# Fitting a nanobody to a BetI-type repressor domain

A surface that mixes greasy and charged side chains poses a chemical problem: a binder must cover the hydrophobic groups without stripping water from charges that it cannot pair. The largely helical site on this target, a BetI-type transcriptional repressor C-terminal domain-containing protein, is such a surface. All structures and outcomes here are computed predictions, plausible but untested by experiment.

Target sequence: MTTAADDVLQLGIVERNLDRRELVRMFSIVSAEATDPGHEAHDWLRQRYARVIADYAGAIAADRAAGRIDPPVGDDTALAALVITGWEGVQIRWLADDSDPVAAMSLLLSSALRPRAA

Starting nanobody (VHH): EVQLVESGGGLVQTGGSLRLSCTASGSTDNIDVSGWYRQVPGTQYELVAGILPVGVTAYEDSVKGRFTISRDNAKNTLYLQMNSLKPEDTGMYYCAGFDYFRLIGSWGQGTQVTVSS

A model of the two together, with the target as the first chain:
């Protein structure tokens, strides 16, 4: 079973040195435009968020039940949404100023999920 | 896990056409964007074309109007139709799928495209 922290923190370096920046930018731009209900991607985006949030909420619930995390908030769906929203924000910032999305995301995860020492 | 297998490369004359295919197997539901990359000898990898599951596309400027990316979701297959090929299109072409929320990509082994004068 993969933990919620492991899913995000395993932002591995692609084995080939390929720049993922253009694909991330493309997704980010389309996502912002698709907030308009008239956009062709609107319904797809809504469904994608729902699926991702449910998946992460399930992973958070499993981590909590196993004692791997001790979040101060009891609402696992809200925690999942926070993680996903934070992830989008750190990627947009990375695109804009070359900040380290892994470092920023690690801080978010440690603060929000409070992983227990092994 | 997603595994990607490219095919359709080959030798073609300037002005000719090729159609690359990339068949995905495994858990493809988490692929938010797919694309074709190429490596021209002596250069870094570059994104040639990208596509979202809903069909929105983007292209590198030098291929706009000549290349078309498309997707057959029923077959889990990504295509790149390459028309009006030029010698500068010569390179190794890689299919890629990317999970935006995990920043994790899957890559194929590549297929060689060679465009002769």
């Amino acid at each position: 079973m993969t933990t919620a922290a492991d899913d995000v923190l395993q932002l591995g370096i692609v084995e080939r040195n390929l720049d993922r920046r253009e694909l991330v930018r493309m997704f980010s731009i389309v996502s912002a435009e698709a907030t308009d209900p008239g956009h062709e991607a609107h319904d797809w985006l809504r469904q994608r968020y729902a699926r991702v949030i449910a998946d992460y909420a399930g992973a958070i619930a499993a981590d909590r039940a196993a004692g791997r995390i001790d979040p101060p908030v009891g609402d696992d769906t809200a925690l999942a949404a926070l993680v996903i929203t934070g992830w989008e924000g750190v990627q947009i910032r990375w695109l804009a100023d070359d900040s380290d999305p892994v470092a920023a995301m690690s801080l978010l995860l440690s603060s929000a999920l409070r992983p227990r020492a092994a | 896990e997603v595994q990607l297998v490219e095919s359709g490369g080959g030798l073609v004359q300037t002005g000719g056409s090729l159609r690359l295919s990339c068949t995905a197997s495994g858990s493809t539901d988490n692929i938010d964007v797919s694309g074709w990359y190429r490596q021209v000898p002596g250069t870094q990898y570059e994104l040639v074309a990208g596509i979202l599951p809903v069909g929105v596309t983007a292209y590198e400027d030098s291929v706009k109007g000549r290349f078309t990316i498309s997707r057959d979701n029923a077959k889990n297959t990504l295509y790149l139709q390459m028309n009006s090929l030029k010698p500068e299109d010569t390179g190794m072409y890689y299919c890629a799928g990317f999970d935006y929320f995990r920043l994790i990509g899957s890559w194929g082994q590549g297929t060689q495209v060679t465009v002769s004068s």

Residues are numbered sequentially along each chain, without an antibody numbering scheme. Each candidate is made from, and compared with, the best design so far, called the template.

## 1. L52I

For L52I, the predicted call is no real difference. Leu52 in the binder's CDR2 loop touches target Met26 and Val30, whereas isoleucine keeps only Val30. A backbone hydrogen bond from binder Leu103 to target Arg20 also disappears, apparently at little cost.

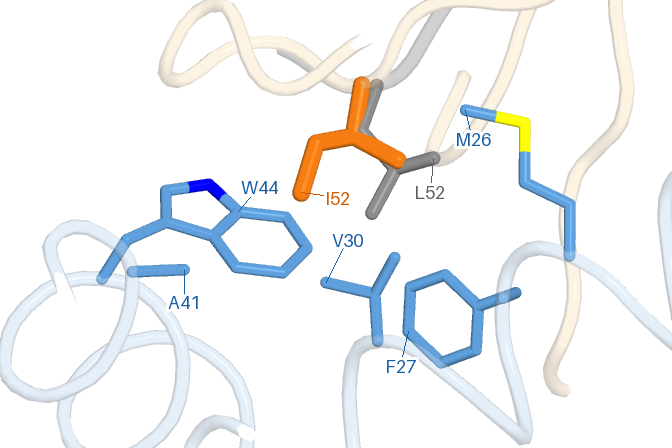
L52I near target Met26, Val30 and Trp44, with the old side chain gray, the new one orange and target residues blue. In every panel, a dashed line is a polar contact in that particular model; some don't hold up in repeat predictions, and the text doesn't count them.

## 2. V56H

Carrying V56H, the nanobody is predicted to bind much as the template does. Histidine rests against target Val30 and Glu40 just as valine does, so this CDR2 position seems to have room for a polar ring.

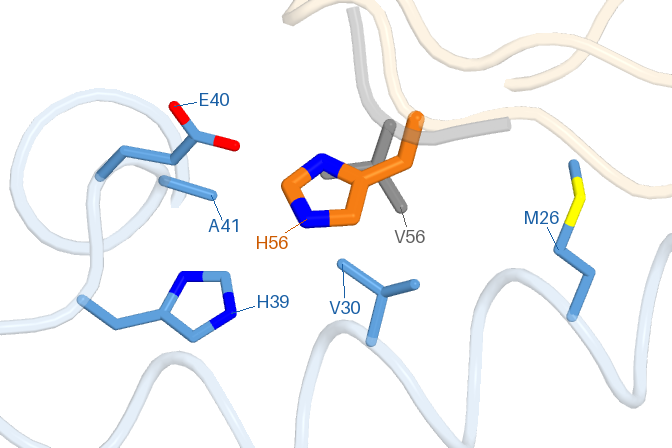
V56H beside target Val30, His39 and Glu40.

## 3. D32I and Y100L

The computed outcome of D32I with Y100L is a large loss of engagement. In the template, CDR1 Asp32 forms a salt bridge with target Arg48, while CDR3 Tyr100 lies against target Val24 and Phe27 and hydrogen-bonds to Gln91. Neither replacement side chain can make those polar links. The candidate cannot be placed reliably, and the pair alone does not show which mutation is responsible.

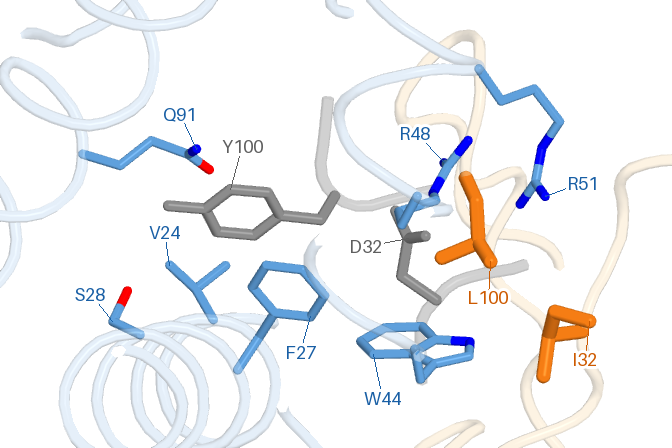
D32I and Y100L laid onto the template's pose, near target Phe27, Arg48 and Gln91.

## 4. V56R

If V56R is made, the nanobody is expected to bind about equally well. Arginine keeps target Val30, exchanges Glu40 for Met26 and forms a salt bridge with Glu33. Losses elsewhere, including the backbone hydrogen bond between binder Asn30 and target Arg48, may offset the new ion pair.

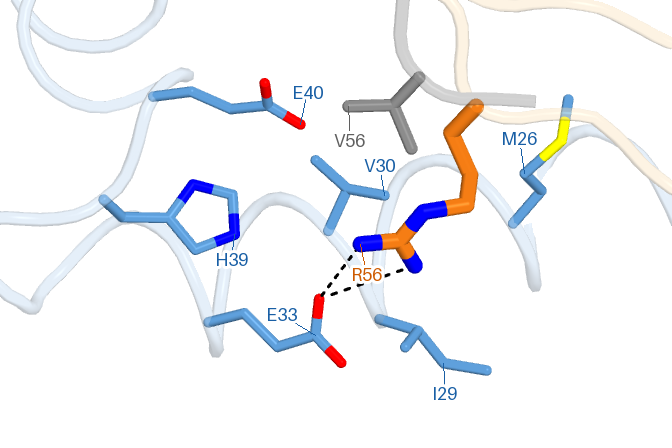
V56R with target Met26, Val30, Glu33 and Glu40.

## 5. D32L

Relative to the template, D32L makes the predicted interaction weaker. Leucine resembles aspartate in shape but has no charge to offer target Arg48. The missing salt bridge is a likely cause, although no dependable bound structure emerges to confirm it.

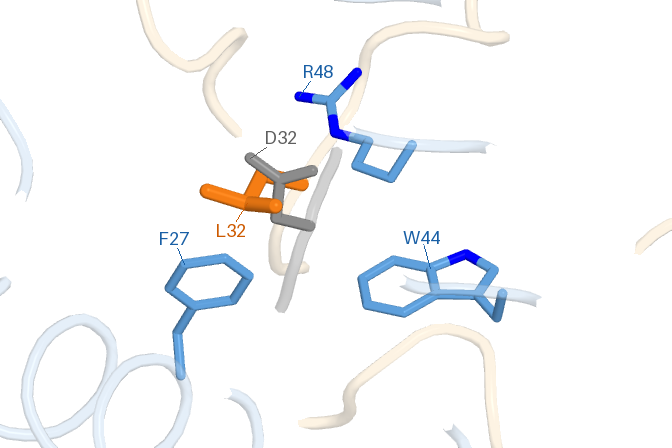
D32L near target Phe27, Trp44 and Arg48.

## 6. D29N

For D29N, the modelled verdict is essentially no change. Binder Asp29 makes a backbone hydrogen bond with target Arg51, which asparagine only grazes. Neither that bond nor this CDR1 charge appears essential.

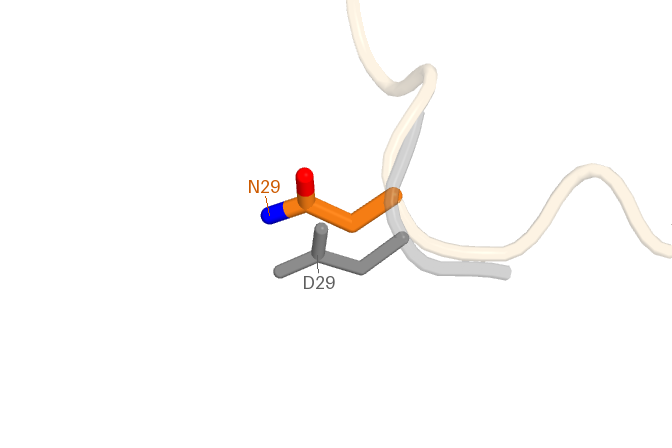
D29N, with no target residue close enough to be drawn.

## 7. G50K

Carrying G50K, the nanobody is predicted to be a weaker binder than the template. Gly50 in CDR2 just brushes target Leu23 and Met26. Lysine reaches Met26, but binder Tyr37 loses its hydrogen bond to the backbone of target Asp19, and binder Leu47 leaves target Glu22 and Leu23. The added bulk may lever the framework away.

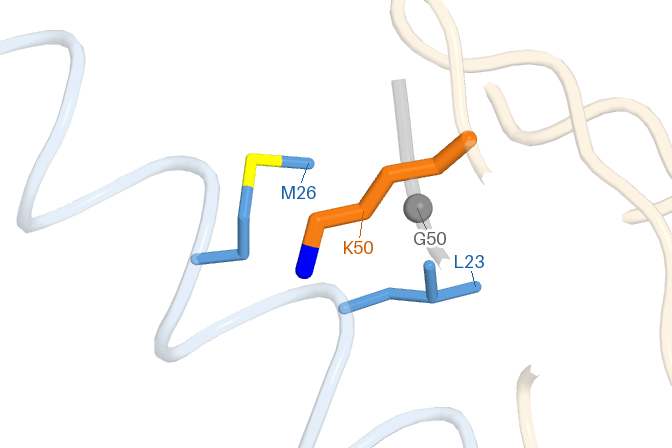
G50K beside target Leu23 and Met26.

## 8. I104L

The predicted outcome of I104L is no appreciable change in engagement. Ile104 in CDR3 scarcely meets target Arg20, whereas leucine settles against target Leu11. This extra hydrophobic contact is not enough to replace the template.

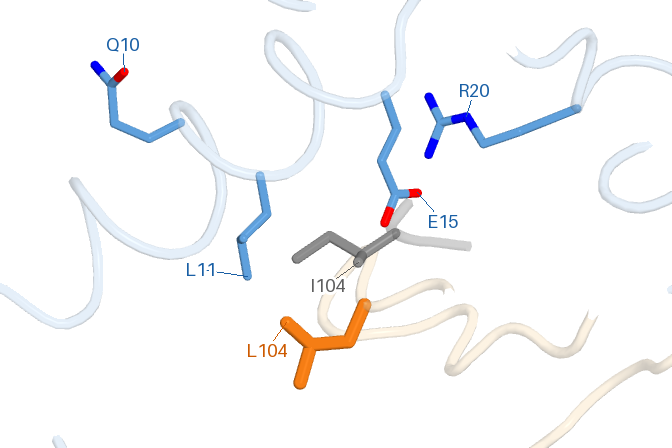
I104L near target Gln10, Leu11 and Arg20.

## 9. N30S and V54G

If N30S and V54G are made, the nanobody is expected to bind worse. Serine gives up the hydrogen bonds between binder Asn30 and target Arg48, and glycine removes the packing of binder Val54 against target Ala41 and Trp44. Either loss, or both, could account for the result.

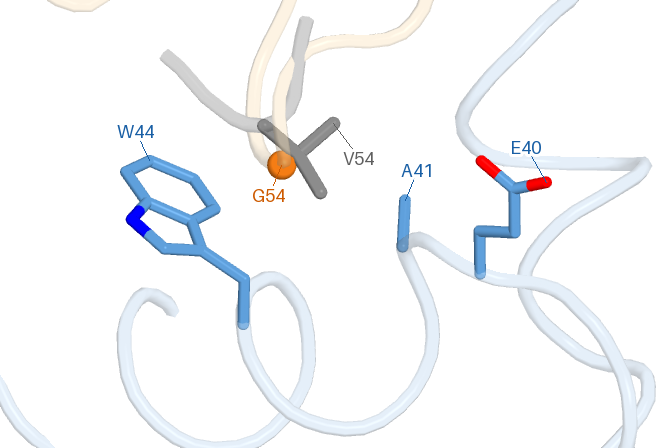
V54G with target Glu40, Ala41 and Trp44.

## 10. G50H

Relative to the template, G50H weakens the modelled interaction. The candidate has no trustworthy pose, so its contacts are unknown. Since histidine and lysine both do worse than glycine, the space facing target Leu23 and Met26 is probably too tight for a large polar side chain.

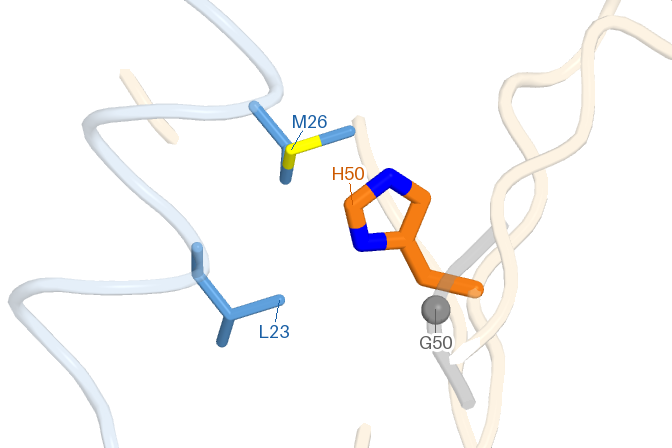
G50H near target Leu23 and Met26.

## 11. V56A

For V56A, the computed call is about the same. Alanine loses valine's packing against target Val30 and Glu40, retaining only a light touch on Met26 and Val30. With histidine, arginine and alanine all tolerated, binder position 56 seems to contribute little.

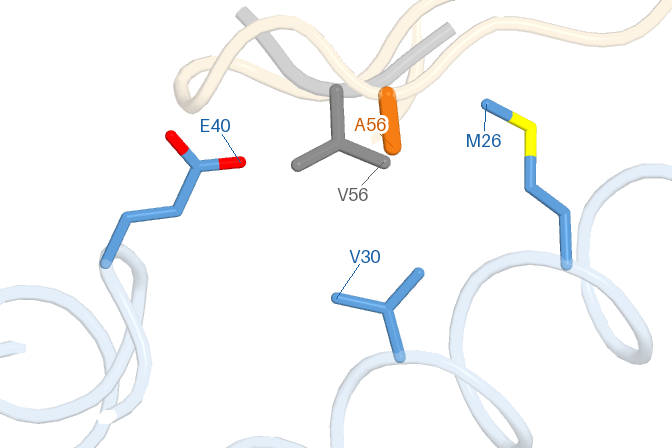
V56A beside target Met26, Val30 and Glu40.

## 12. A58M

Carrying A58M, the nanobody is predicted to be a stronger binder, and it becomes the new template. Both alanine and methionine at this CDR2 position contact target Met26. The partner is unchanged, so the contacts alone do not explain the gain, but a longer, flexible side chain may cover it more fully.

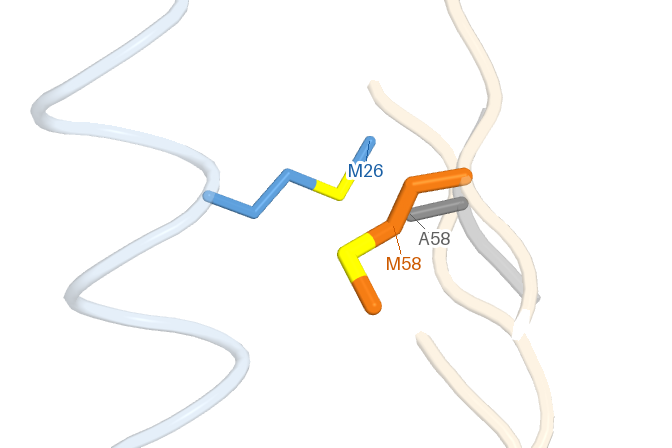
A58M next to target Met26.

## 13. Y100R and R102F

The modelled outcome of Y100R with R102F is a loss of engagement. In the current template, binder Tyr100 nestles among target Val24, Phe27, Glu88 and Gln91, with hydrogen bonds to Ser28 and Gln91, while binder Arg102 pairs with target Asp55.

In the candidate, the nanobody shifts. Its Arg100 takes over the bridge to Asp55, and its Phe102 meets target Asn17, Phe27 and Gln91. Framework Tyr37 and Tyr45 lose their links to target Asp19 and Leu18, suggesting that the ring and the charge cannot trade places without disturbing the wider fit.

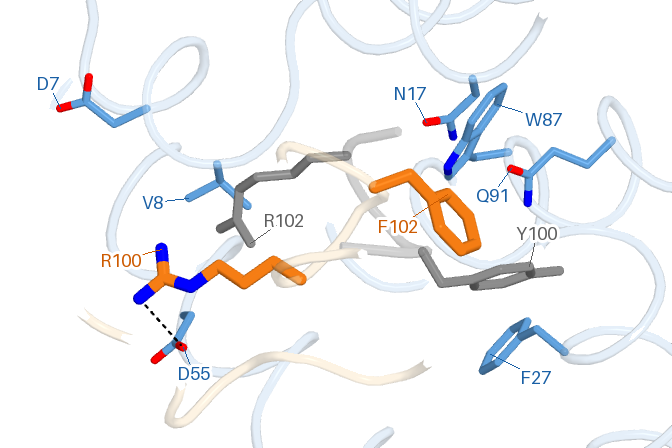
Y100R and R102F near target Phe27, Asp55 and Gln91, with the old binder laid onto the new pose.

## 14. D32Y and P53S

If D32Y and P53S are made, binding is expected to worsen. Binder Tyr32 leans on target Trp44 and Arg48 but forfeits the salt bridge, while binder Ser53 replaces proline's packing against Trp44 with a hydrogen bond. The pose moves, and the same framework links break. The result fits a need for Asp32, although the two effects cannot be separated.

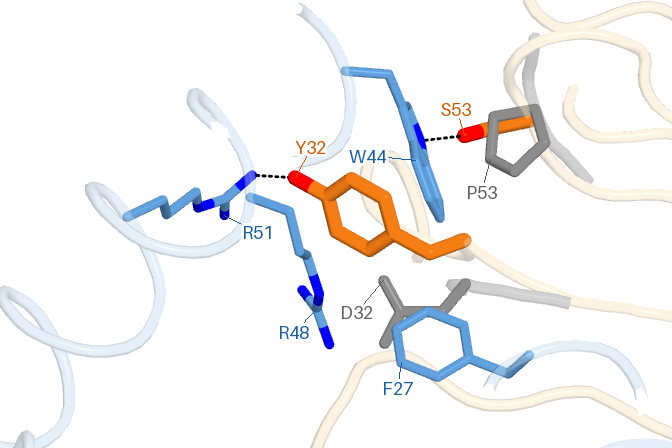
D32Y and P53S with target Phe27, Trp44 and Arg48.

## 15. R102S

Relative to the template, R102S leaves the predicted interaction neither stronger nor weaker. Binder Arg102 bridges to target Asp55 and touches Tyr56, but also lies near the positive target Arg48. Serine removes attraction and repulsion together, and the two may roughly cancel.

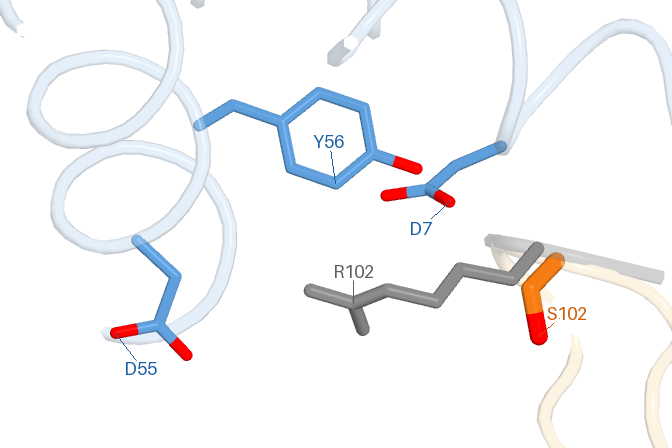
R102S near target Asp7, Asp55 and Tyr56.

## 16. F98L

For F98L, the predicted call is far better, and the mutation joins A58M in the template. Phe98 in CDR3 contacts target Arg20 and Leu23; leucine keeps both and adds Val24. Binder Val33 now reaches target Met26 and Phe27, and binder Asn30 gains a hydrogen bond to target Arg48, although binder Leu103 leaves target Leu11. Replacing the rigid ring with a smaller side chain may let CDR1 seat more closely.

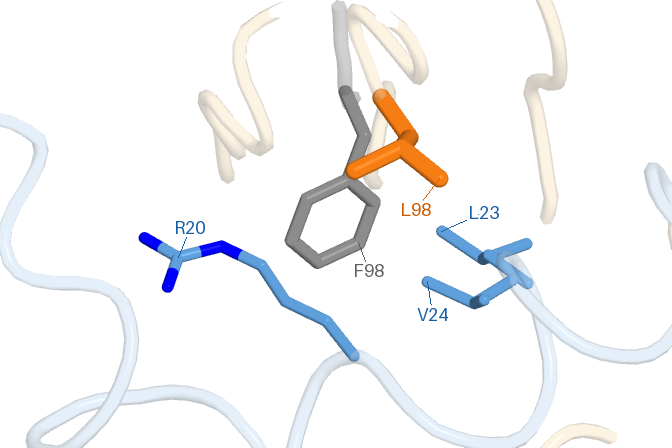
F98L against target Arg20, Leu23 and Val24.

## 17. D32I

Carrying D32I, the nanobody is predicted to be a far weaker binder than the template. Isoleucine still touches target Phe27 and Arg48, but the salt bridge is gone. Arg48 also loses its bridge to binder Asp99 and a hydrogen bond to binder Asn30. As with D32L, hydrophobic bulk seems a poor substitute for a carboxylate within this polar network.

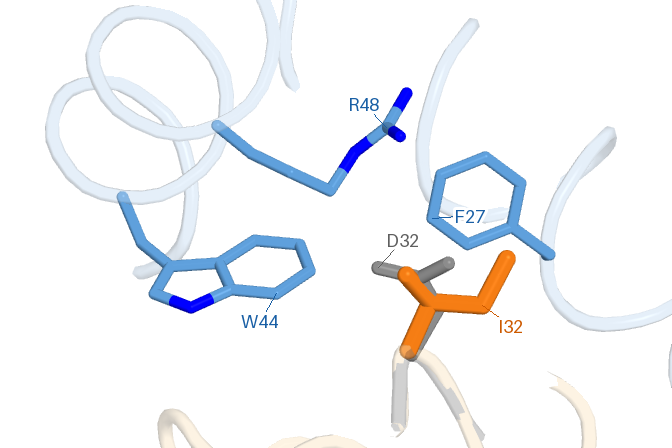
D32I beside target Phe27, Trp44 and Arg48.

## 18. D99R

The computed outcome of D99R for engagement is a loss. Asp99 in CDR3 pairs with target Arg48, whereas arginine finds no stable partner. The nanobody shifts, and its Asn30 loses its hydrogen bonds to Arg48, plausibly because repulsion has replaced attraction.

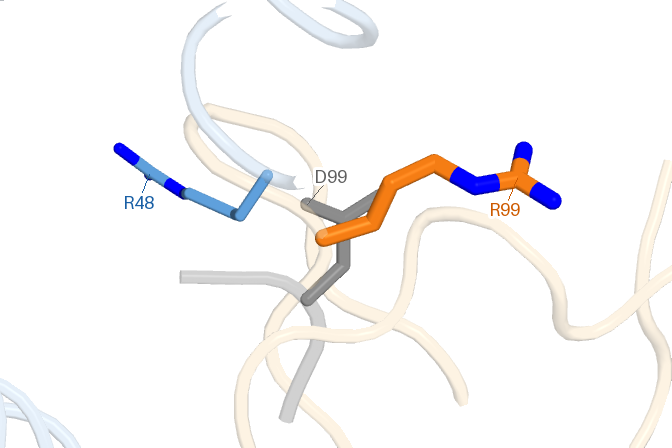
D99R with target Arg48.

## 19. L103N and I104R

If L103N and I104R are made, the nanobody is expected to bind better, and both are carried forward. Binder Leu103 contacts target Trp87; asparagine keeps that contact, adds Leu11 and Arg20, and hydrogen-bonds to Arg20. Binder Arg104 hydrogen-bonds to target Gln10, where isoleucine only skims Arg20. Binder Arg102 also regains its bridge to target Asp55, along with its closeness to Arg48. Polar groups seem to suit this stretch of CDR3, but neither mutation can be credited alone.

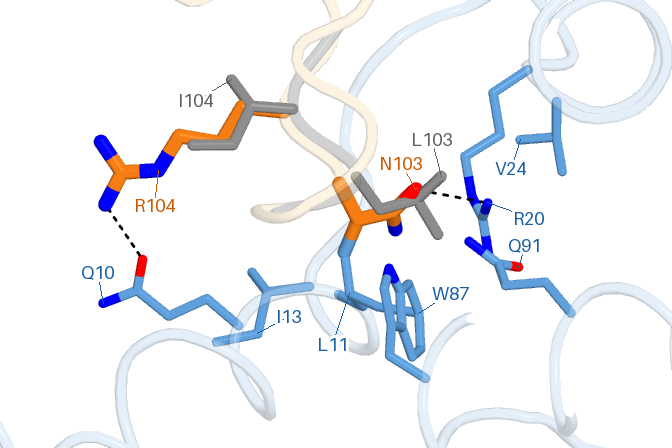
L103N and I104R among target Gln10, Leu11, Arg20 and Trp87.

## The resulting design and its lessons

The best design carries A58M, F98L, L103N and I104R. It is predicted to bind far better than the starting nanobody, and its interface is modelled with confidence.

Final sequence: EVQLVESGGGLVQTGGSLRLSCTASGSTDNIDVSGWYRQVPGTQYELVAGILPVGVTMYEDSVKGRFTISRDNAKNTLYLQMNSLKPEDTGMYYCAGLDYFRNRGSWGQGTQVTVSS

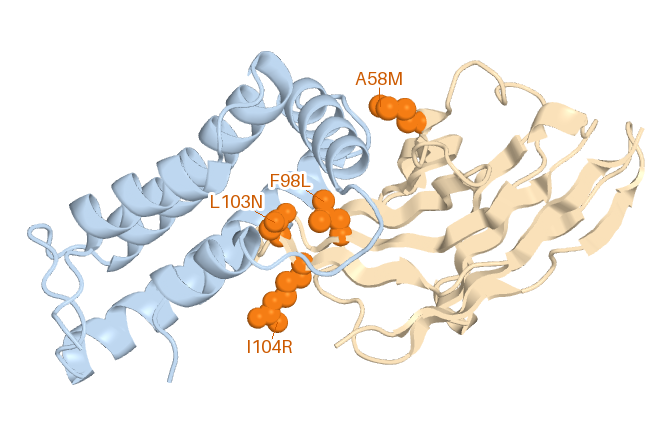
The final complex, with the target pale blue, the binder pale orange and side chains that differ from the start as orange spheres.

The predictions favor a binder that surrounds target Arg48 with acidic and hydrogen-bonding partners, here Asp32, Asp99 and Asn30. They also favor well-fitted hydrophobic cover: binder Leu98, in preference to phenylalanine, on target Leu23 and Val24, and binder Met58 on target Met26. The binder's aromatic Tyr100 and Phe101 both lie against target Phe27, and its Pro53 and Val54 cover target Trp44, although none of these is tested alone. At binder positions 103 and 104, asparagine and arginine are favored as a pair.

Binder positions 29, 52, 56 and 102 tolerate the single mutations tried. The changes to avoid, according to the predictions, are a hydrophobic residue at 32, a positive charge at 99 and a bulky side chain at 50. Mutations that pull the framework away from target Leu18, Asp19 and Leu23 also deserve caution, even when they make new contacts of their own.